# Nanobody substitutions against endoribonuclease YbeY

The target is endoribonuclease YbeY from Synergistales.

Target sequence: MEISLDVSGEEQVELAMGKPCPLEELRDLAHKIINKELNELVNGENDIKSIEVSLTFVGPDEIRELNREYRDTDEPTDVLSFPLWEGENGRFVVPSSDWGEIALGDIVICPNVVAEFAEKFGKRPEDELMLIYVHGLLHLLGYDHATPEEEAVMWRKQAEYLSKGEGDI

Starting nanobody, numbered sequentially: EVQLLESGGGLVQPGGSLRLSCAASGRTSGIRIMAWFRQAPGKERELVSEISFLGRTNYADSVKGRFTISRDNSKNTLYLQMNSLKPEDTAVYYCNAKRGYAGDETSYWGQGTLVTVSS

Backbone model:
Amino acid sequence: MEISLDVSGEEQVELAMGKPCPLEELRDLAHKIINKELNELVNGENDIKSIEVSLTFVGPDEIRELNREYRDTDEPTDVLSFPLWEGENGRFVVPSSDWGEIALGDIVICPNVVAEFAEKFGKRPEDELMLIYVHGLLHLLGYDHATPEEEAVMWRKQAEYLSKGEGDI
Amino acid sequence: EVQLLESGGGLVQPGGSLRLSCAASGRTSGIRIMAWFRQAPGKERELVSEISFLGRTNYADSVKGRFTISRDNSKNTLYLQMNSLKPEDTAVYYCNAKRGYAGDETSYWGQGTLVTVSS
């Protein structure tokens, strides 16, 4: 199964964080996460040959406008996810065998807000970016944190994927 | 409070073309996905194609390369260009719009437009 990450606005990362967008790491994570999670969701019983995810980096004003229009919240945020395969209950709708190529949806990240959170909580900006990105990917796959149980699953998955092989800290 | 009105259906010969339109009215801000579904006689309704507000598209394999979904945001209108039509494309075609964000999303449907592909 082929996985592509379509990235735009990567200059916003350097403007906000002083470092280039870590494109290779983002693509590796997308490949790892989507392969594992989608395999579990479909039980290997579909013919999906390729998956596309869109990642767009934007400034604070632009993400504020999106947050207001689609979430009725007039303030900047660090990430918004816009899944295309979501059922009425918010769960991932597994594509039928008639869908060999699918777009999962869009992740929109504001690196300025990410950098503010990293500074506030004493974290490196690049580590916070990776956390927020994984969070956005899991949302495209129907994970949520509306209940304590869902929140625990979400945090466990994020920790699993962000482990650097020395995850036995 | 979103109203969807489809048009453009009709009778066409195999290999022909039709262009469906869906005009959205009412509270159209916050529509994040618009889609075309179809339902053939005796079959379940199926997703044909969808488009996000960011222009990202999905197509069922059976229509890929023949159908093109598009959206004109200034007119709040969804289109489906249907080329190389086949008898198996015969169905009632429904416009669908999803307004809002995950967990608080509302789905709206049009009444449908009939497409018949027959010689």
């Amino acid at each position: 199964m082929e996985i592509s990450l379509d990235v735009s606005g990567e200059e916003q990362v350097e403007l906000a964080m002083g470092k280039p967008c870590p494109l290779e790491e983002l693509r590796d994570l997308a490949h790892k996460i989507i392969n594992k999670e989608l395999n579990e969701l479909v039980n290997g019983e579909n013919d999906i040959k390729s998956i596309e995810v869109s990642l767009t980096f934007v400034g604070p004003d632009e993400i504020r406008e999106l947050n207001r229009e689609y979430r009725d919240t007039d303030e900047p945020t660090d990430v918004l996810s816009f899944p295309l395969w979501e059922g009425e209950n918010g769960r991932f709708v597994v594509p039928s065998s008639d869908w060999g190529e699918i777009a999962l949806g869009d992740i929109v990240i504001c690196p300025n807000v990410v950098a503010e959170f990293a500074e506030k909580f004493g974290k490196r900006p690049e580590d916070e970016l990776m956390l927020i990105y994984v969070h956005g990917l899991l949302h495209l796959l129907g994970y949520d944190h509306a209940t304590p149980e869902e929140e625990a699953v979400m945090w466990r998955k994020q920790a699993e994927y962000l482990s650097k092989g020395e995850g036995d800290i | 409070e979103v109203q969807l009105l489809e048009s453009g259906g009709g009778l066409v010969q195999p290999g022909g073309s039709l262009r469906l339109s869906c005009a959205a009215s009412g509270r159209t801000s916050g529509i994040r996905i618009m889609a075309w579904f179809r339902q053939a006689p005796g079959k379940e309704r199926e997703l044909v194609s969808e488009i996000s507000f960011l222009g990202r598209t999905n197509y069922a394999d059976s229509v890929k390369g023949r159908f093109t979904i598009s959206r004109d945001n200034s007119k709040n209108t969804l289109y489906l260009q249907m080329n190389s039509l086949k008898p198996e494309d015969t169905a009632v075609y429904y416009c669908n719009a999803k307004r809002g964000y995950a967990g608080d999303e509302t789905s709206y449907w049009g009444q449908g437009t009939l497409v018949t592909v027959s010689s």

All structures and binding effects here are predicted, not measured.

## CDR1 and its neighbours

The first candidate combines Arg32 to Trp, Asn58 to Met and Tyr59 to Glu. Arg32 touches target Tyr70, hydrogen-bonds to the target's Pro83 backbone and salt-bridges to its Glu86. Asn58 contacts target Trp85 and Ala103, while Tyr59 grazes target Trp99. Predicted affinity trails the starting design's by far. No reliable pose emerges, and blame cannot be assigned to one substitution.

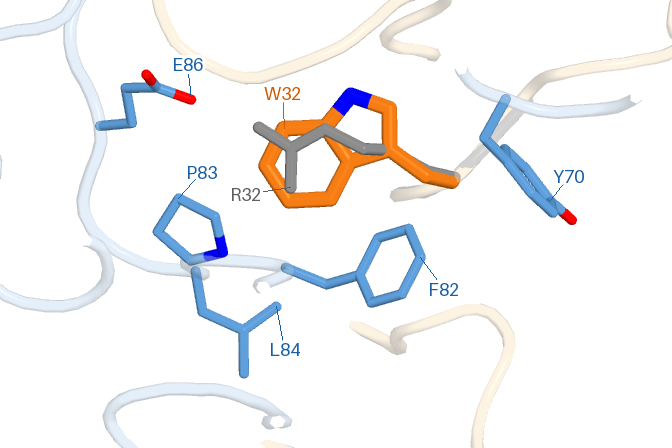
Arg32 to Trp overlaid on the earlier pose near target Tyr70, Pro83 and Glu86, with old side chain gray, new orange and target blue. These views use one predicted model apiece and draw its polar contacts as dashes; the text counts only contacts that most of the models share.

Next come Gly30 to Tyr, Ile31 to Tyr and Ile33 to Val. The first two positions skim the target's Glu69–Tyr70 patch, and Ile33 rests on target Leu84. The modelled interface is less stable. Tyr30 reaches target Glu69, Tyr31 finds no lasting partner and Val33 keeps its contact. Lost contacts in CDR2 and CDR3 may outweigh the gains.

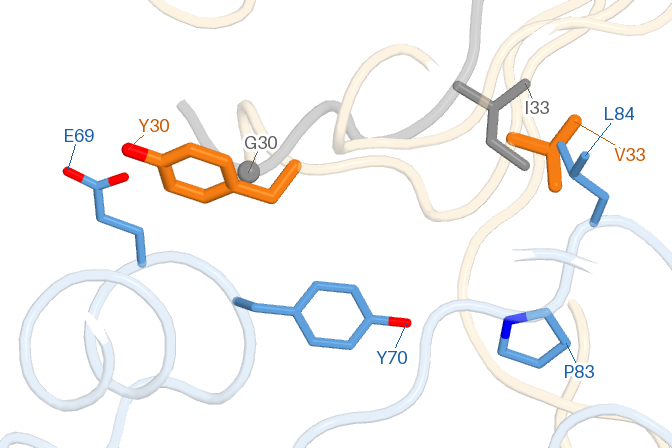
Gly30 to Tyr and Ile33 to Val, with target Glu69, Tyr70 and Leu84.

Arg32 to Asp alone reverses the charge facing target Glu86. Predicted binding worsens sharply, with no dependable pose. A short acid probably cannot replace arginine's packing, and may repel the glutamate.

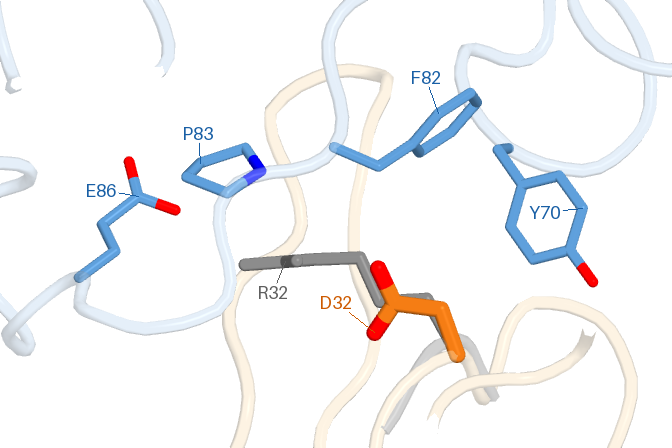
Arg32 to Asp overlaid on the earlier pose, near target Tyr70 and Glu86.

## CDR2 and CDR3 along the target's aromatic residues

Tyr59 to Lys changes a residue that only brushes target Trp99. Binding should strengthen, making this the current lead. Lys59 is just as peripheral, but Ser62 gains hydrogen bonds to target Asp98. A positive charge may suit this acidic region, though no direct salt bridge appears.

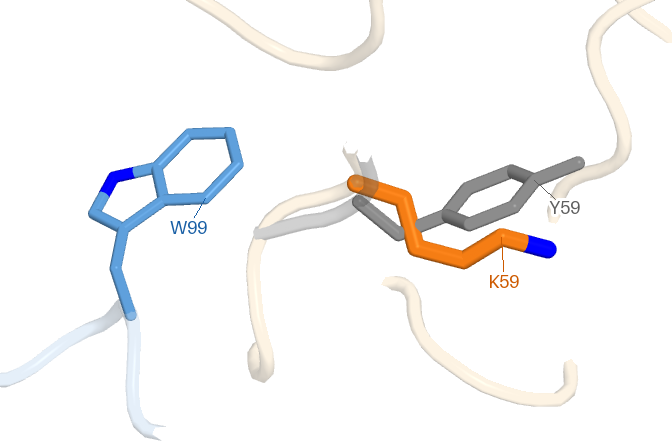
Tyr59 to Lys beside target Trp99.

Now Lys59 to Arg joins Tyr101 to Asp and Ala102 to Arg. Lys59 and Ala102 make glancing contacts, whereas Tyr101 lies against target Arg71 and Leu80 through Phe82, with backbone hydrogen bonds. The set is predicted to reduce affinity. Arg59 stays peripheral, Asp101 pairs with target Arg71, and Arg102 meets target Pro83, Glu86 and Gly142. These gains may not repay the lost aromatic packing.

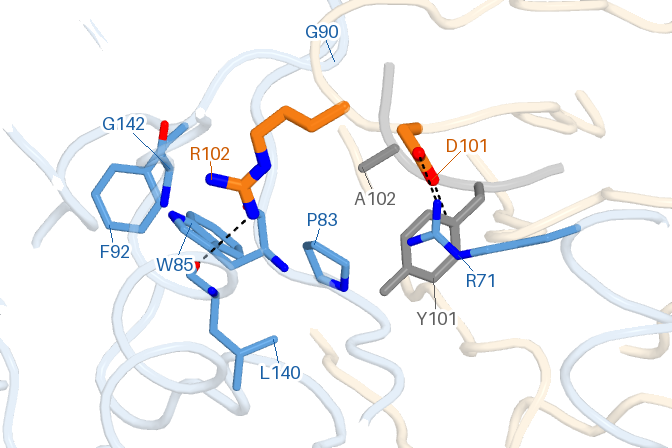
Ala102 to Arg and Tyr101 to Asp, with target Arg71, Pro83 and Gly142.

Another candidate makes Ile33 to Val, Phe53 to Val and Tyr101 to Arg. Ile33 and Tyr101 sit as described, and Phe53 covers target Leu66, Tyr70 and Phe82. When you put these in, expected affinity holds, and the lead stays. Both valines retain hydrophobic contacts, although target Leu66 is lost. Arg101 gives up the tyrosine's packing and approaches target Arg71; the contacts do not explain why that is tolerated.

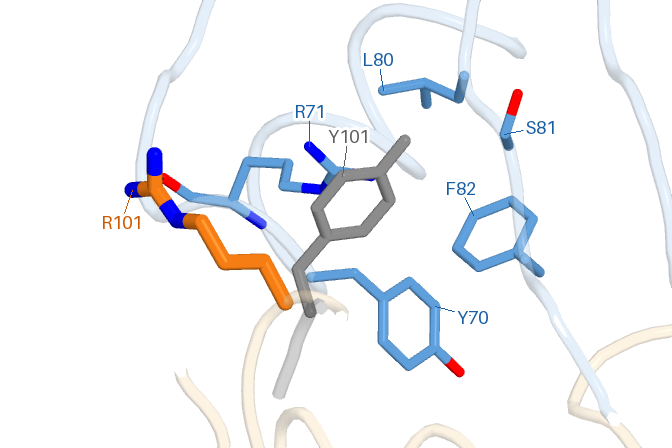
Tyr101 to Arg near target Tyr70, Arg71 and Phe82.

Phe53 to Leu changes that same hydrophobic contact on its own. Computed affinity trails the current lead's. Leu53 keeps target Tyr70 and Phe82 but loses Leu66, and the binder's Arg56 loses its salt bridge to target Asp106. The valine candidate shares both losses, so they cannot be the whole explanation.

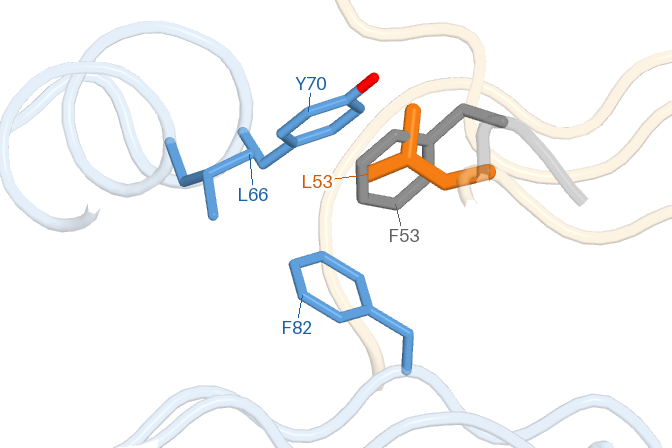
Phe53 to Leu among target Leu66, Tyr70 and Phe82.

## CDR1 position 32

Arg32 to Phe puts a ring where arginine spans target Tyr70, Pro83 and Glu86. The predicted interface is much less stable. Phe32 lies against target Tyr70 and Phe82 but offers neither hydrogen bond nor salt bridge, suggesting that packing alone is insufficient here.

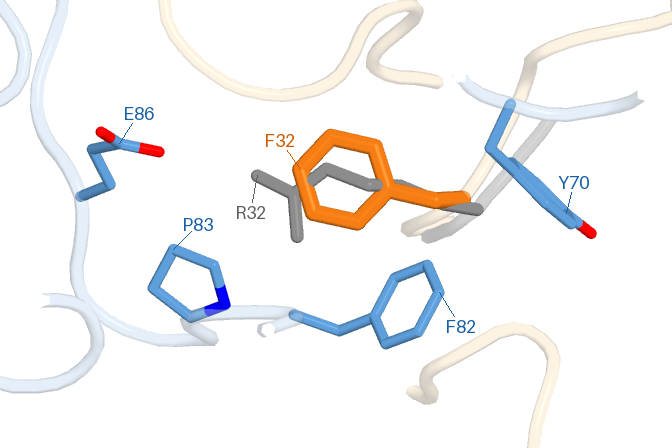
Arg32 to Phe with target Tyr70, Phe82 and Glu86.

Arg32 to Glu places a longer acid than aspartate among those same partners. Modelled binding worsens greatly, and no trustworthy pose results. Extra length evidently does not compensate for reversing the charge against an acidic target.

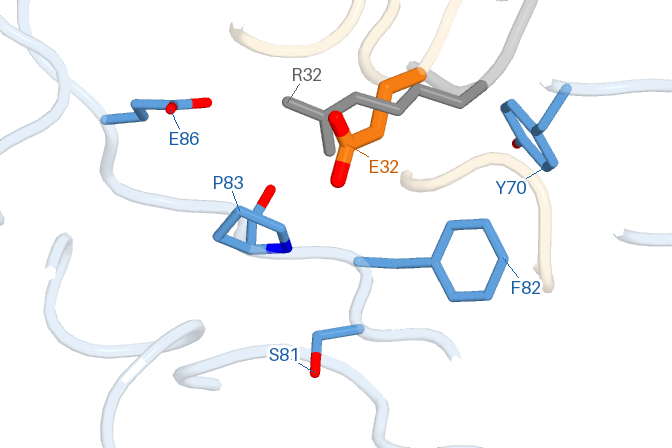
Arg32 to Glu overlaid on the earlier pose, near target Tyr70 and Glu86.

## CDR3 and the adjoining CDR2 surface

Ser107 to Trp enlarges a residue with no persistent target contact. Binding should strengthen, and this candidate becomes the current lead. Trp107 settles against target Gly87 and Glu88, probably adding buried surface that serine cannot reach.

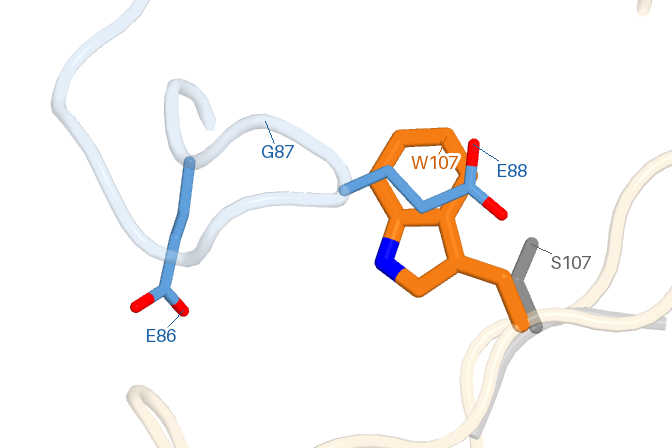
Ser107 to Trp by target Glu86, Gly87 and Glu88.

Then come Glu50 to Arg, Tyr101 to His and Ala102 to Glu. Glu50 touches target Leu84, Tyr101 fills its site beside target Arg71, and Ala102 meets target Pro83. The combination is predicted to be strongly affinity-reducing. Arg50 adds a hydrogen bond to the target's Leu84 backbone, but His101 scarcely makes contact and Glu102 approaches target Asp144. Lost packing and repulsion could both contribute.

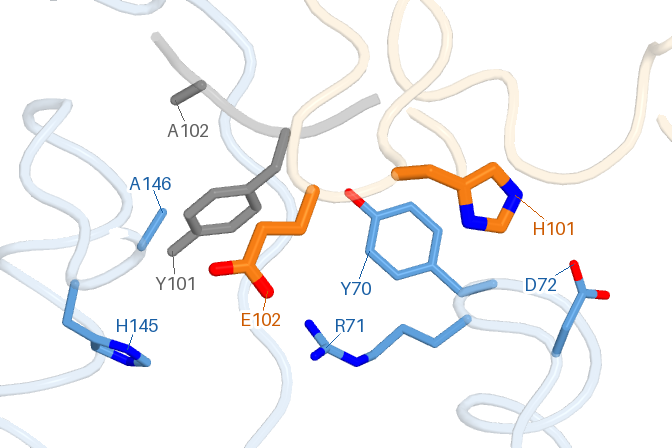
Tyr101 to His and Ala102 to Glu near target Arg71 and His145, with the old binder overlaid on the new pose.

Gly100 to Tyr adds a side chain where glycine grazes target Tyr70. With this in the binder, predicted affinity falls steeply. Tyr100 contacts target Tyr70 and Arg71, but Tyr101 loses its backbone bond to the former and its packing on the latter. In this setting, the new ring seems to displace its neighbour.

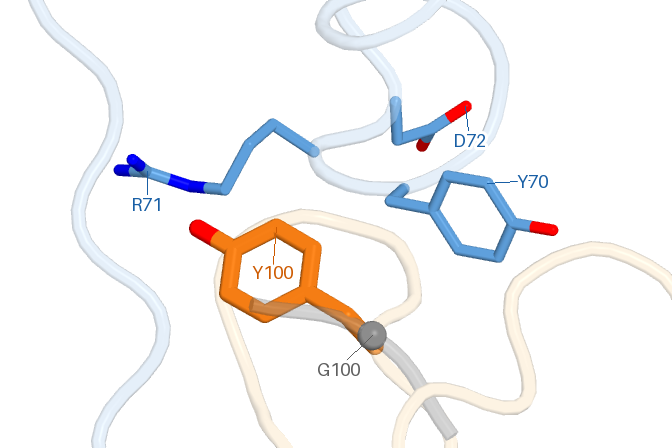
Gly100 to Tyr near target Tyr70, Arg71 and Asp72.

The next candidate combines Ser52 to Thr, Phe53 to Pro and Gly100 to Tyr. Ser52 lightly touches target Leu84 and Asp106; Phe53 and Gly100 sit as before. Its computed affinity exceeds the current lead's, so all three carry forward. Thr52 contacts target Phe82 and Leu84 and hydrogen-bonds to target Asp106. Pro53 keeps target Tyr70 and Phe82, Tyr100 rests on target Arg71, and Arg32 shifts its hydrogen bond to the target's Tyr70 backbone. Since Tyr100 fares badly alone, the CDR2 substitutions may permit a fit that accommodates it.

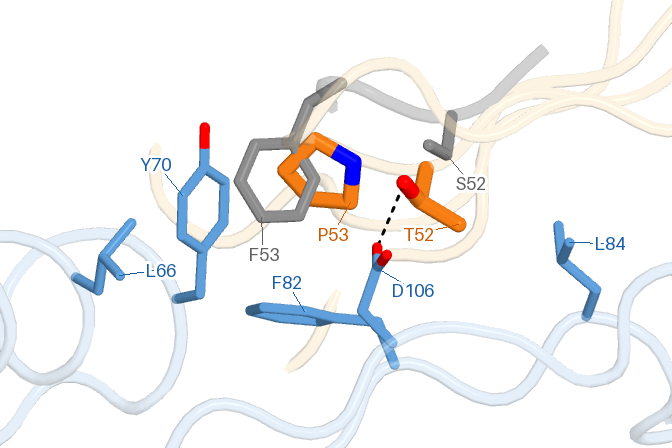
Phe53 to Pro and Ser52 to Thr, with target Tyr70, Phe82, Leu84 and Asp106.

Tyr101 to Arg changes a residue now resting on target Asp72. The modelled interface is about as stable as before, leaving the lead unchanged. Arg101 forms a salt bridge with that aspartate, plausibly an even trade for the ring's packing.

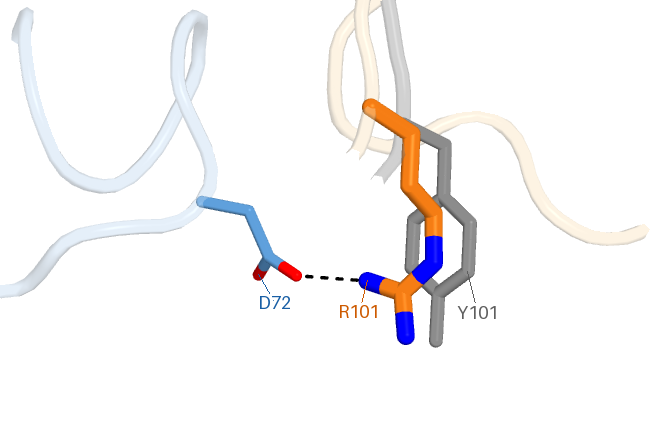
Tyr101 to Arg beside target Asp72.

## CDR2 and CDR1 around target Tyr70 and Leu84

Thr52 to Ser removes a methyl group from the residue touching target Phe82, Leu84 and Asp106. Predicted binding holds, and the lead keeps threonine. Ser52 loses the packing but preserves the hydrogen bond to target Asp106. The methyl therefore seems dispensable, pointing to Pro53, alone or with Tyr100, for the earlier gain.

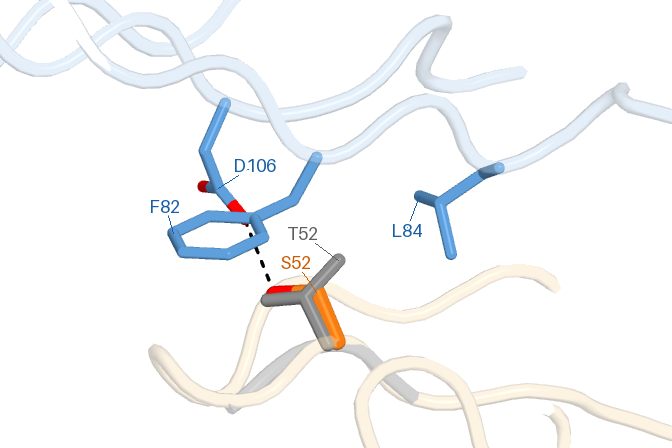
Thr52 to Ser with target Phe82, Leu84 and Asp106.

Ile31 to Pro alters a position that only skims target Tyr70. Binding should weaken. Pro31 is similarly marginal, while the distant Ser62 loses its hydrogen bonds to target Asp98. Proline may constrain CDR1 and tilt the binder, but local contacts do not explain the result.

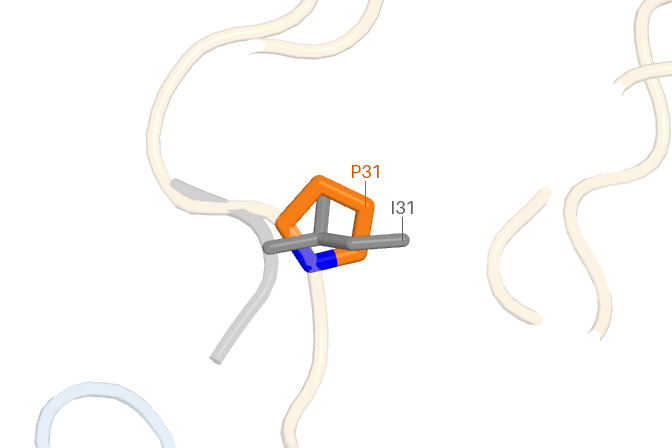
Ile31 to Pro, with no target residue close enough to draw.

Ile33 to Val shortens a side chain contacting target Phe82 and Leu84. It is predicted to be affinity-neutral and is not kept. Val33 retains only target Leu84, which apparently suffices.

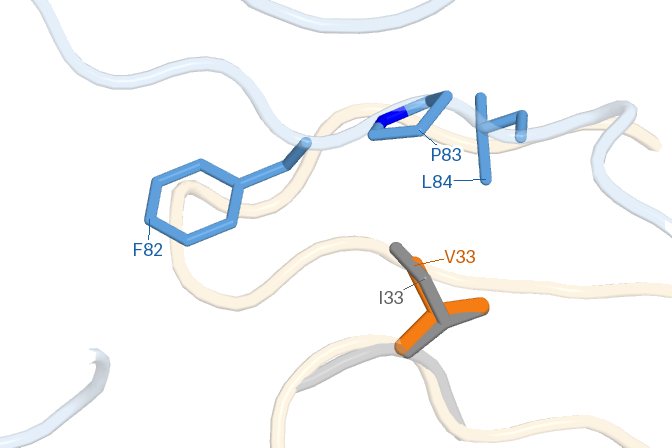
Ile33 to Val with target Phe82, Pro83 and Leu84.

## What this target wants

The best design carries Ser52 to Thr, Phe53 to Pro, Tyr59 to Lys, Gly100 to Tyr and Ser107 to Trp. It has a confidently modelled interface and far better predicted binding than the start.

Final sequence: EVQLLESGGGLVQPGGSLRLSCAASGRTSGIRIMAWFRQAPGKERELVSEITPLGRTNKADSVKGRFTISRDNSKNTLYLQMNSLKPEDTAVYYCNAKRYYAGDETWYWGQGTLVTVSS

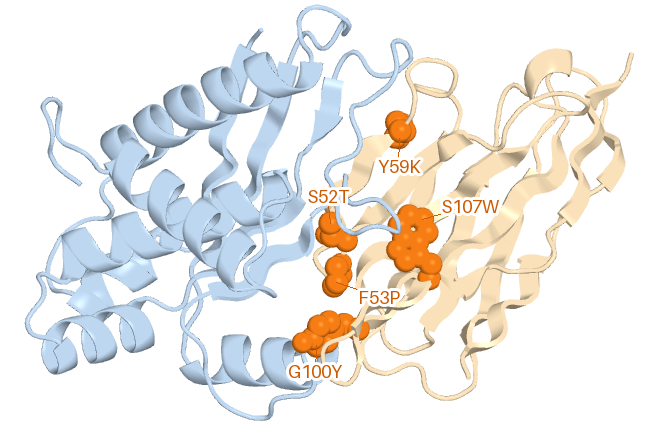
The final complex, with target pale blue, binder pale orange and substituted side chains as orange spheres.

The predictions favor arginine at binder position 32, although its final pose relies on target Tyr70 and Phe82 rather than the original salt bridge. Around target Tyr70, Phe82 and Leu84, they favor Ile or Val at 33, Thr or Ser at 52, and Pro at 53 together with Tyr100. Lys59 and Trp107 each help independently, and position 101 accepts Tyr or Arg.

Other binder contacts persist without being tested singly. Arg56 pairs with target Asp6 and Glu52, Lys64 pairs with target Glu101, and Leu47, Asn58, Ala60 and Asp61 surround target Trp99.

The predictions argue against acids or aromatics at 32, proline at 31, leucine at 53, and Tyr100 while Ser52 and Phe53 remain.